# Side-chain swaps in a minibinder against SarZ

The starting design is a helical minibinder of 69 residues, modelled against SarZ, a bacterial helix-turn-helix transcriptional regulator. All structures and binding changes here are computed predictions, not measurements.

Target sequence: MNRKYIEDFYKRVEEENSRKIYSLFLPMLLLTKQTYYNGESHYKENYDLLNSEVDVLAALYFNSEDHTLSPTELYSAIIFSSGGMTKVLKKLEERKLIKRISCQKDKRKVLVSLTKDGEEVVLSCVETTAKRLEDVYSILDEKERVFLKDILKKLIFSNL

Starting design: SKKKKAKKKAKKARREAKSMSKKELQDAVLDLMDEFFANGGLFAKDEDAMELNQDIFDVILDLLDIALR

The binder's second helix lies along target Y5, F9, Y22 and F25, while its D27, D31 and D34 form salt bridges with target R12 and R19. The following loop touches target F25, M28 and N159. The third helix covers target L29, K33 and Y37 and ends beside target N2, Y5 and I6. Every swap is made in the binder, starting from the running best.

## Design 1: Q26->I

The predicted interface with Q26->I is worse than that of the starting design. In the second helix, Q26 rests against target Y5, F9 and R12 and hydrogen bonds to R12 and the Y5 backbone. The variant has no reliable placement, plausibly because isoleucine's side chain cannot make those bonds.

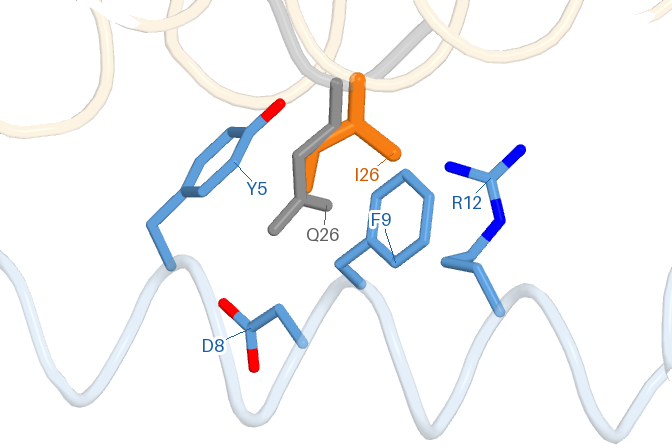
Q26->I near target Y5, F9 and R12, with the old side chain gray, the new one orange and target residues blue. Dashes in these pictures mark polar contacts in a single prediction; the text counts only contacts that most of the models share.

## Design 2: D34->P + L42->F

Basically, D34->P + L42->F pushes predicted binding downward, and the binder's position becomes uncertain. Second-helix D34 pairs with target R19 and hydrogen bonds to target Y22, while loop residue L42 touches target F25 and M28. Proline removes the charge and tends to distort helices, making it the likelier cause, though neither swap is isolated.

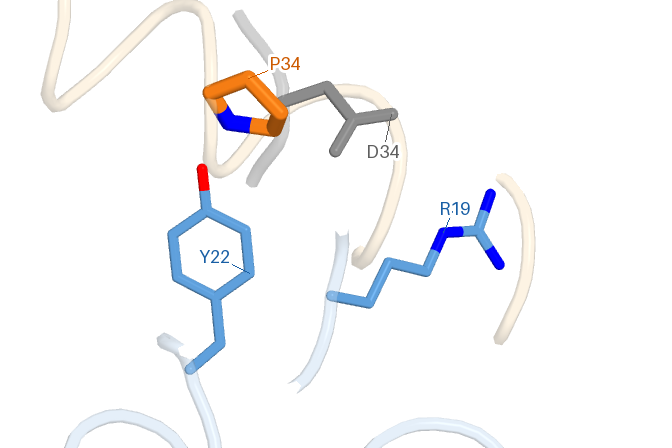
D34->P beside target R19 and Y22.

## Design 3: V29->I + Q54->H + L61->F

Introducing V29->I + Q54->H + L61->F is expected to raise binding. Binder I29 keeps valine's contact with target F9. In the third helix, H54 reaches target F80, where glutamine had no lasting contact, and F61 spreads over target L29, T32, K33 and Y37, where leucine met only Y37. Binder D62 also gains a hydrogen bond to that tyrosine.

Broader coverage probably helps, but the credit belongs to the set. All three swaps enter the running best.

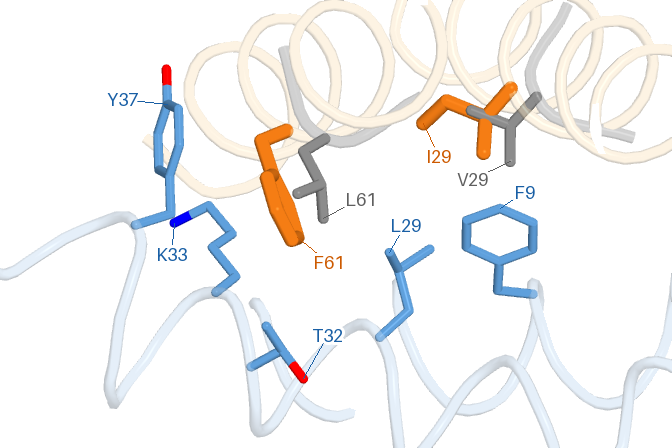
L61->F and V29->I with target F9, L29, T32, K33 and Y37.

## Design 4: Q26->L + F57->Q

If Q26->L + F57->Q is made, binding is likely to be poorer. Binder L26 still lies against target Y5 and F9, but glutamine's bonds to target R12 and the Y5 backbone disappear. In the third helix, Q57 keeps target L29 and loses F25. Either loss may matter, although both replacements of Q26 suggest that its amide is useful.

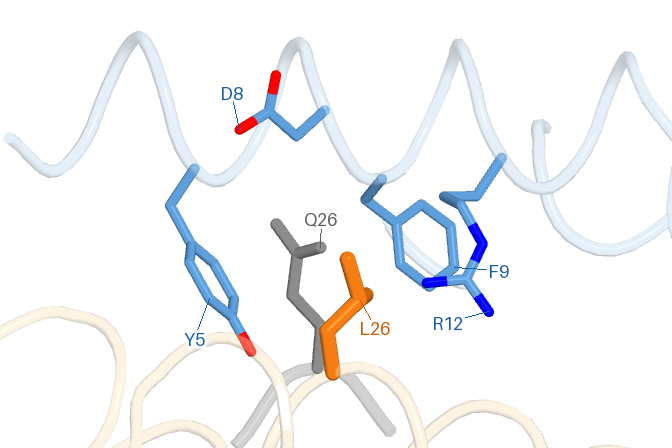
Q26->L among target Y5, D8, F9 and R12.

## Design 5: F37->L + F43->W

F37->L + F43->W likely leaves complex formation about the same. Binder L37 touches target Y22 and F25 as phenylalanine did, so a ring appears optional here. In the loop, W43 adds target I156 to the existing N159 contact, without a net benefit. Neither swap is kept.

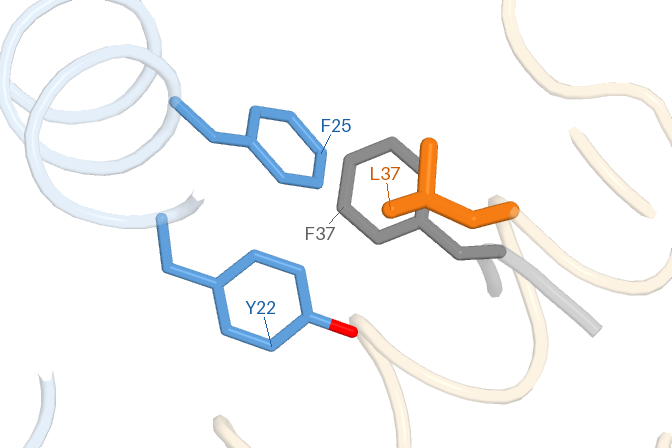
F37->L against target Y22 and F25.

## Design 6: M33->W + H54->L + F61->L

The predicted interface with M33->W + H54->L + F61->L is far worse than that of the running best, and no dependable pose emerges. Second-helix M33 sits among target Y22, F25 and L29, where a rigid tryptophan may not fit. The other swaps replace the rings that reach target F80 and the patch around target K33, so several losses may combine.

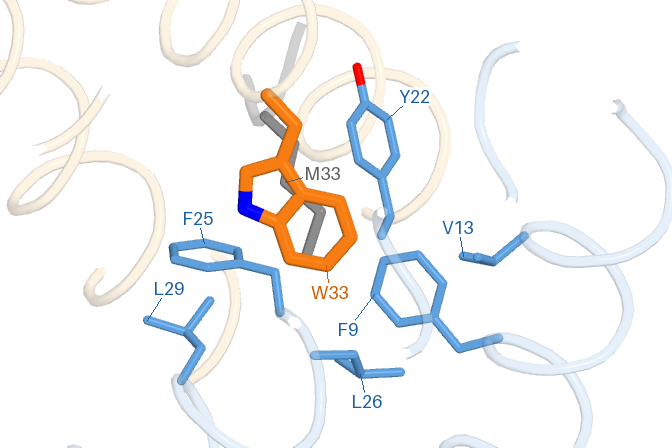
M33->W near target Y22, F25, L26 and L29.

## Design 7: F37->Y + L64->E

Basically, F37->Y + L64->E pushes predicted binding sharply downward, leaving the placement unresolved. Binder F37 lies against target Y22 and F25, and third-helix L64 against target L30 and K33. The swaps bring a hydroxyl and a charge into largely nonpolar contacts. Burying either could be costly, even with a lysine near the glutamate.

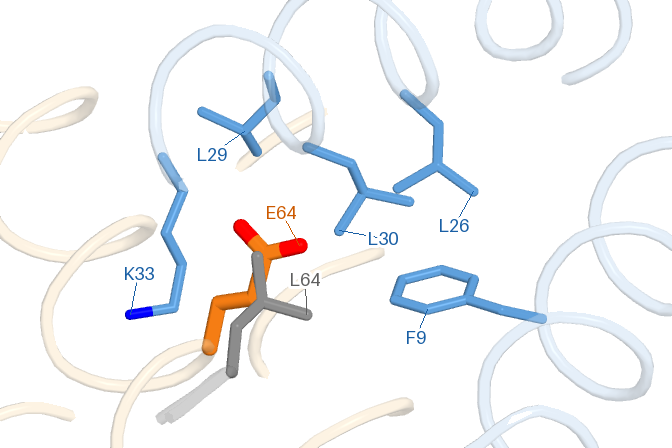
L64->E near target L29, L30 and K33.

## Design 8: M33->R + F37->L + F43->L

Introducing M33->R + F37->L + F43->L is expected to lower binding greatly, and the complex has no trustworthy arrangement. F37->L was tolerated in design 5, so suspicion falls on the other swaps. Binder R33 brings a charge to the hydrophobic patch of target Y22, F25 and L29, while L43 removes the ring beside target N159.

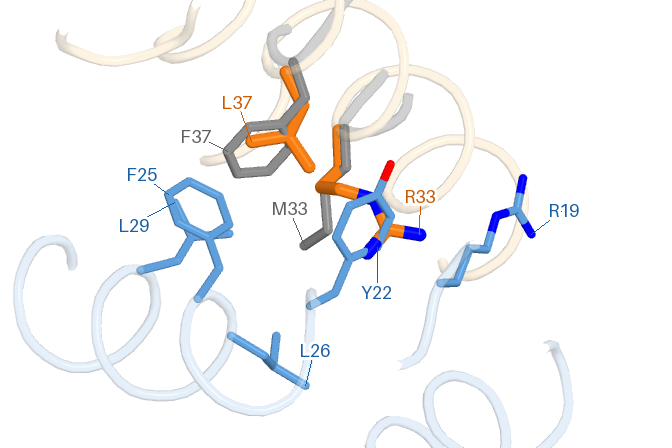
M33->R and F37->L, laid onto the earlier design's pose, near target Y22, F25 and L29.

## Design 9: D34->W

If D34->W is made, binding is likely to be much poorer. Tryptophan cannot replace aspartate's salt bridge to target R19, and its bulk may disturb the hydrogen bonding to target Y22. No convincing pose is found, so this explanation rests on the old contacts.

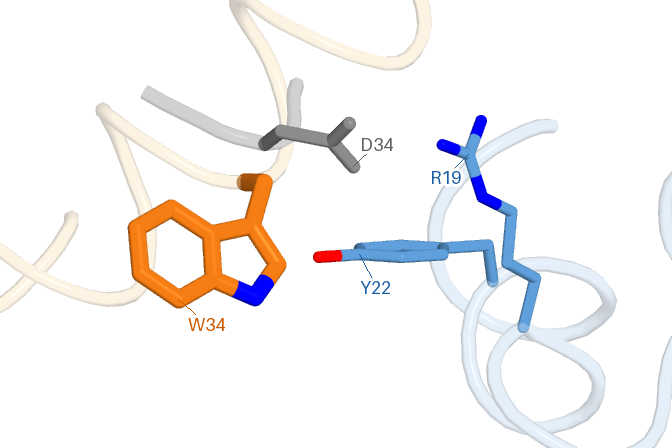
D34->W beside target R19 and Y22.

## Design 10: I60->M

I60->M likely favors complex formation. In the third helix, isoleucine touches target L29, whereas the longer, more flexible methionine reaches both L29 and F25. Binder L42 and F57 also pick up target M28. A closer fit to this hydrophobic surface may explain the gain, and M60 joins the running best.

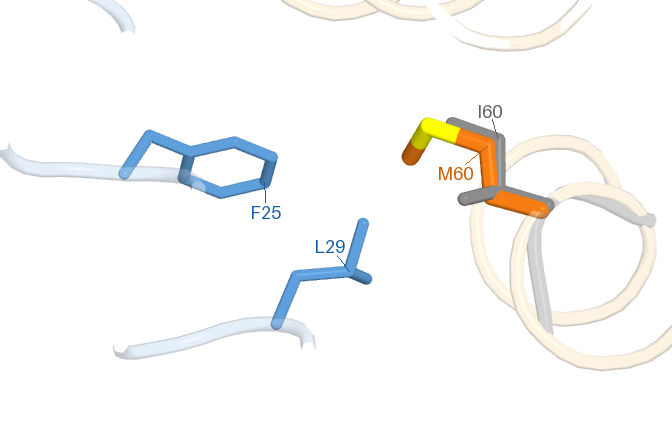
I60->M against target F25 and L29.

## Design 11: E47->Q

The predicted interface with E47->Q is about equal to that of the running best. Neither side chain at this third-helix position holds a contact with the target, so the charge seems unimportant. Binder H54 loses a contact with target S82 at no evident cost. E47 stays.

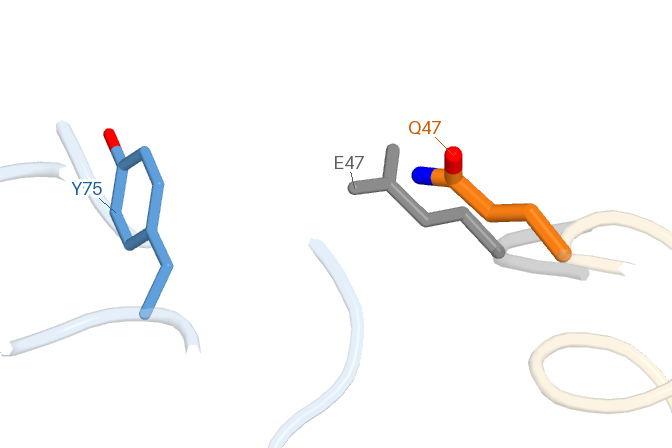
E47->Q, shown with target Y75.

## Design 12: I29->L + E47->Q + M60->Q

Basically, I29->L + E47->Q + M60->Q moves predicted binding nowhere. Binder L29 still meets target F9, and Q47 remains out of contact. Binder Q60 keeps target L29 but loses F25. That contact therefore seems dispensable here, and a long, flexible side chain may matter more at position 60 than methionine itself. The running best is unchanged.

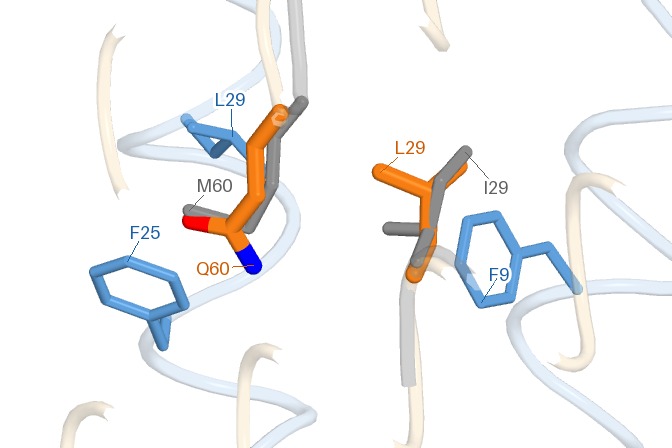
M60->Q and I29->L with target F9, F25 and L29.

## Design 13: E35->L + L42->F + A67->G

Introducing E35->L + L42->F + A67->G is expected to lower binding. Binder position 35 has no regular target partner either way, and F42 trades target M28 for F25. Near the end of the third helix, G67 only grazes target Y5, which alanine rested against. Binder K22 also loses its backbone hydrogen bond to Y5. Glycine may loosen this end, though its effect is not isolated.

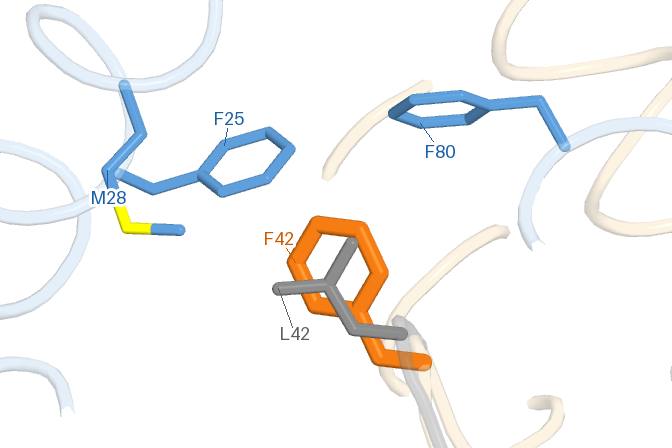
L42->F near target F25, M28 and F80.

## Design 14: D34->F

If D34->F is made, binding is likely to be far poorer. Phenylalanine only brushes target Y22 and makes none of aspartate's polar contacts. Binder D31 loses its salt bridge too, so both links to target R19 are gone. With the proline and tryptophan designs, this suggests that position 34 needs a small, acidic side chain.

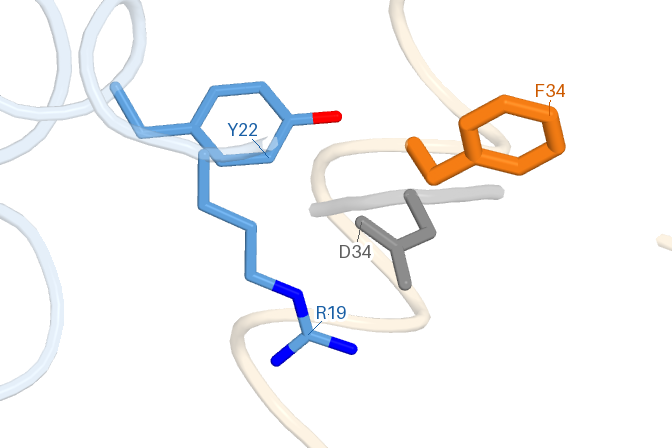
D34->F beside target R19 and Y22.

## Design 15: D58->E

D58->E likely leaves complex formation essentially unaffected. This third-helix aspartate has no persistent target contact, and the longer glutamate just skims target F80. The charge is conserved and little is added, so the result is unsurprising. D58 stays.

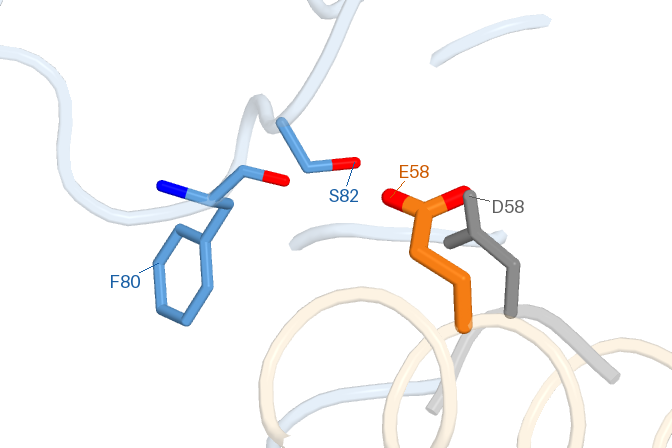
D58->E near target F80 and S82.

## Design 16: D65->M

The predicted interface with D65->M is worse than that of the running best. Methionine still lies against target K33 and Y37 from the third helix, but it cannot form aspartate's salt bridge with K33. Binder D62 also loses its hydrogen bond to target Y37. Nonpolar contact apparently cannot make up for these polar links.

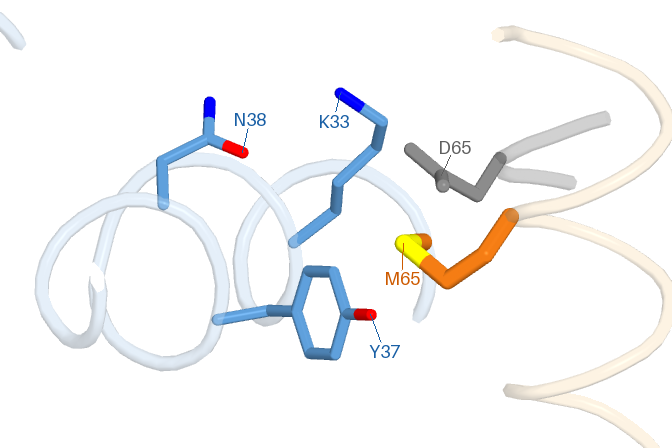
D65->M near target K33, Y37 and N38.

## Design 17: M50->R + F57->L

Basically, M50->R + F57->L pushes predicted binding upward. Third-helix position 50 has no stable target contact before or after. Binder F57 lay against target F25, M28 and L29, whereas leucine only lightly touches F25 and L29, and binder L42 loses its hold on M28. The contacts do not explain the gain. Both swaps enter the running best.

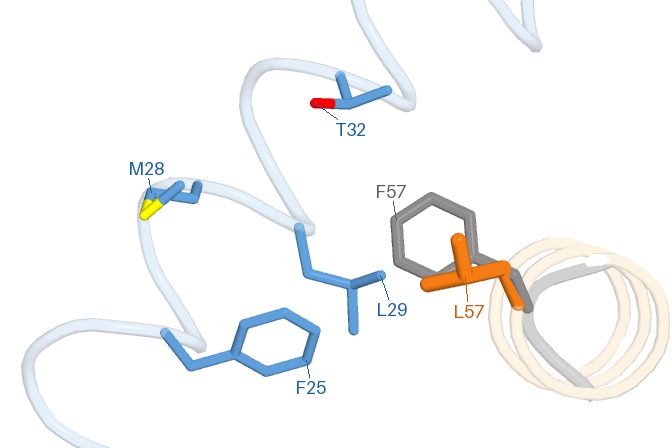
F57->L near target F25, M28 and L29.

## Design 18: K23->P + L42->Y + L64->M

Introducing K23->P + L42->Y + L64->M is expected to lower binding. Binder P23, like lysine, hardly reaches target R12, and M64 keeps leucine's contacts with target L29, L30 and K33. Binder Y42 actually adds contact with target F25 and M28, so the contacts leave the decline unexplained. All three designs with a ring at position 42 fare worse, but each carries other swaps.

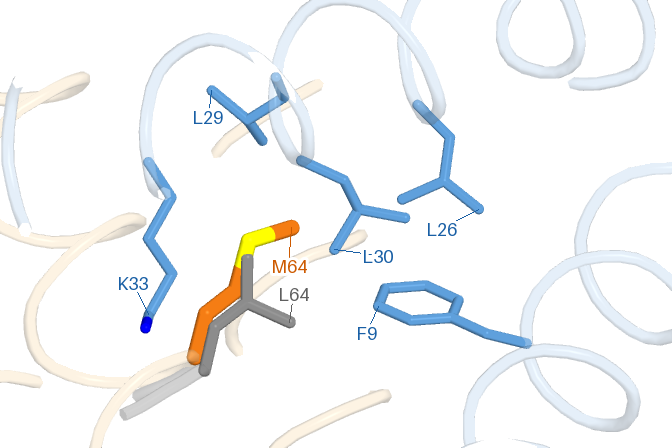
L64->M among target L29, L30 and K33.

## Design 19: F36->Y + A67->L + L68->F

If F36->Y + A67->L + L68->F is made, binding is likely to be much poorer. Second-helix Y36 keeps its contact with target F25. Binder L67 shifts from target Y5 to F9, and F68 loses leucine's backbone hydrogen bond to target N2. Binder K22 and Q26 also lose their hydrogen bonds to target Y5. The larger side chains at 67 and 68 may pry this end of the interface open.

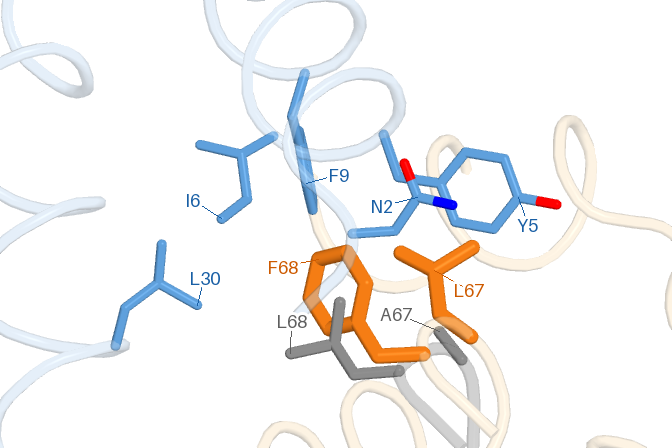
L68->F and A67->L near target N2, Y5, I6 and F9.

## What SarZ wants from a binder

The overall best is design 17, which carries V29->I, M50->R, Q54->H, F57->L, I60->M and L61->F. Its interface is confidently modelled, and its predicted binding is far better than that of the starting design.

Final design: SKKKKAKKKAKKARREAKSMSKKELQDAILDLMDEFFANGGLFAKDEDARELNHDILDVMFDLLDIALR

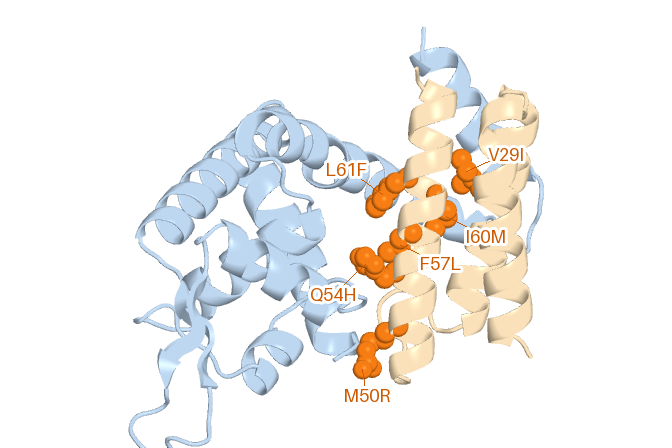
The whole final complex, with the target pale blue, the binder pale orange and side chains that differ from the start as orange spheres.

The predictions favor a hydrophobic center with specific polar partners around it. Binder M33, F36, F37 and M60 cover the patch formed by target Y22, F25 and L29, and binder I29 and L30 cover target F9. Binder F61 and L64 extend this surface toward target K33, while H54 reaches target F80. Leucine appears acceptable at binder positions 29 and 37, as does glutamine at 60.

Among the polar positions, the predictions most strongly favor binder D34 facing target R19 and Y22. They also favor the amide of binder Q26 at target Y5 and R12, and the charge of binder D65 at target K33. Single hydrophobic swaps weaken predicted binding at all three.

With less certainty, because the swaps come in groups, the predictions argue against charge at binder positions 33 and 64, tryptophan at 33, rings at 42, and changes to the close fit of A67 and L68 against target Y5. Conservative swaps at binder positions 47 and 58, which have little or no target contact, offer no predicted gain.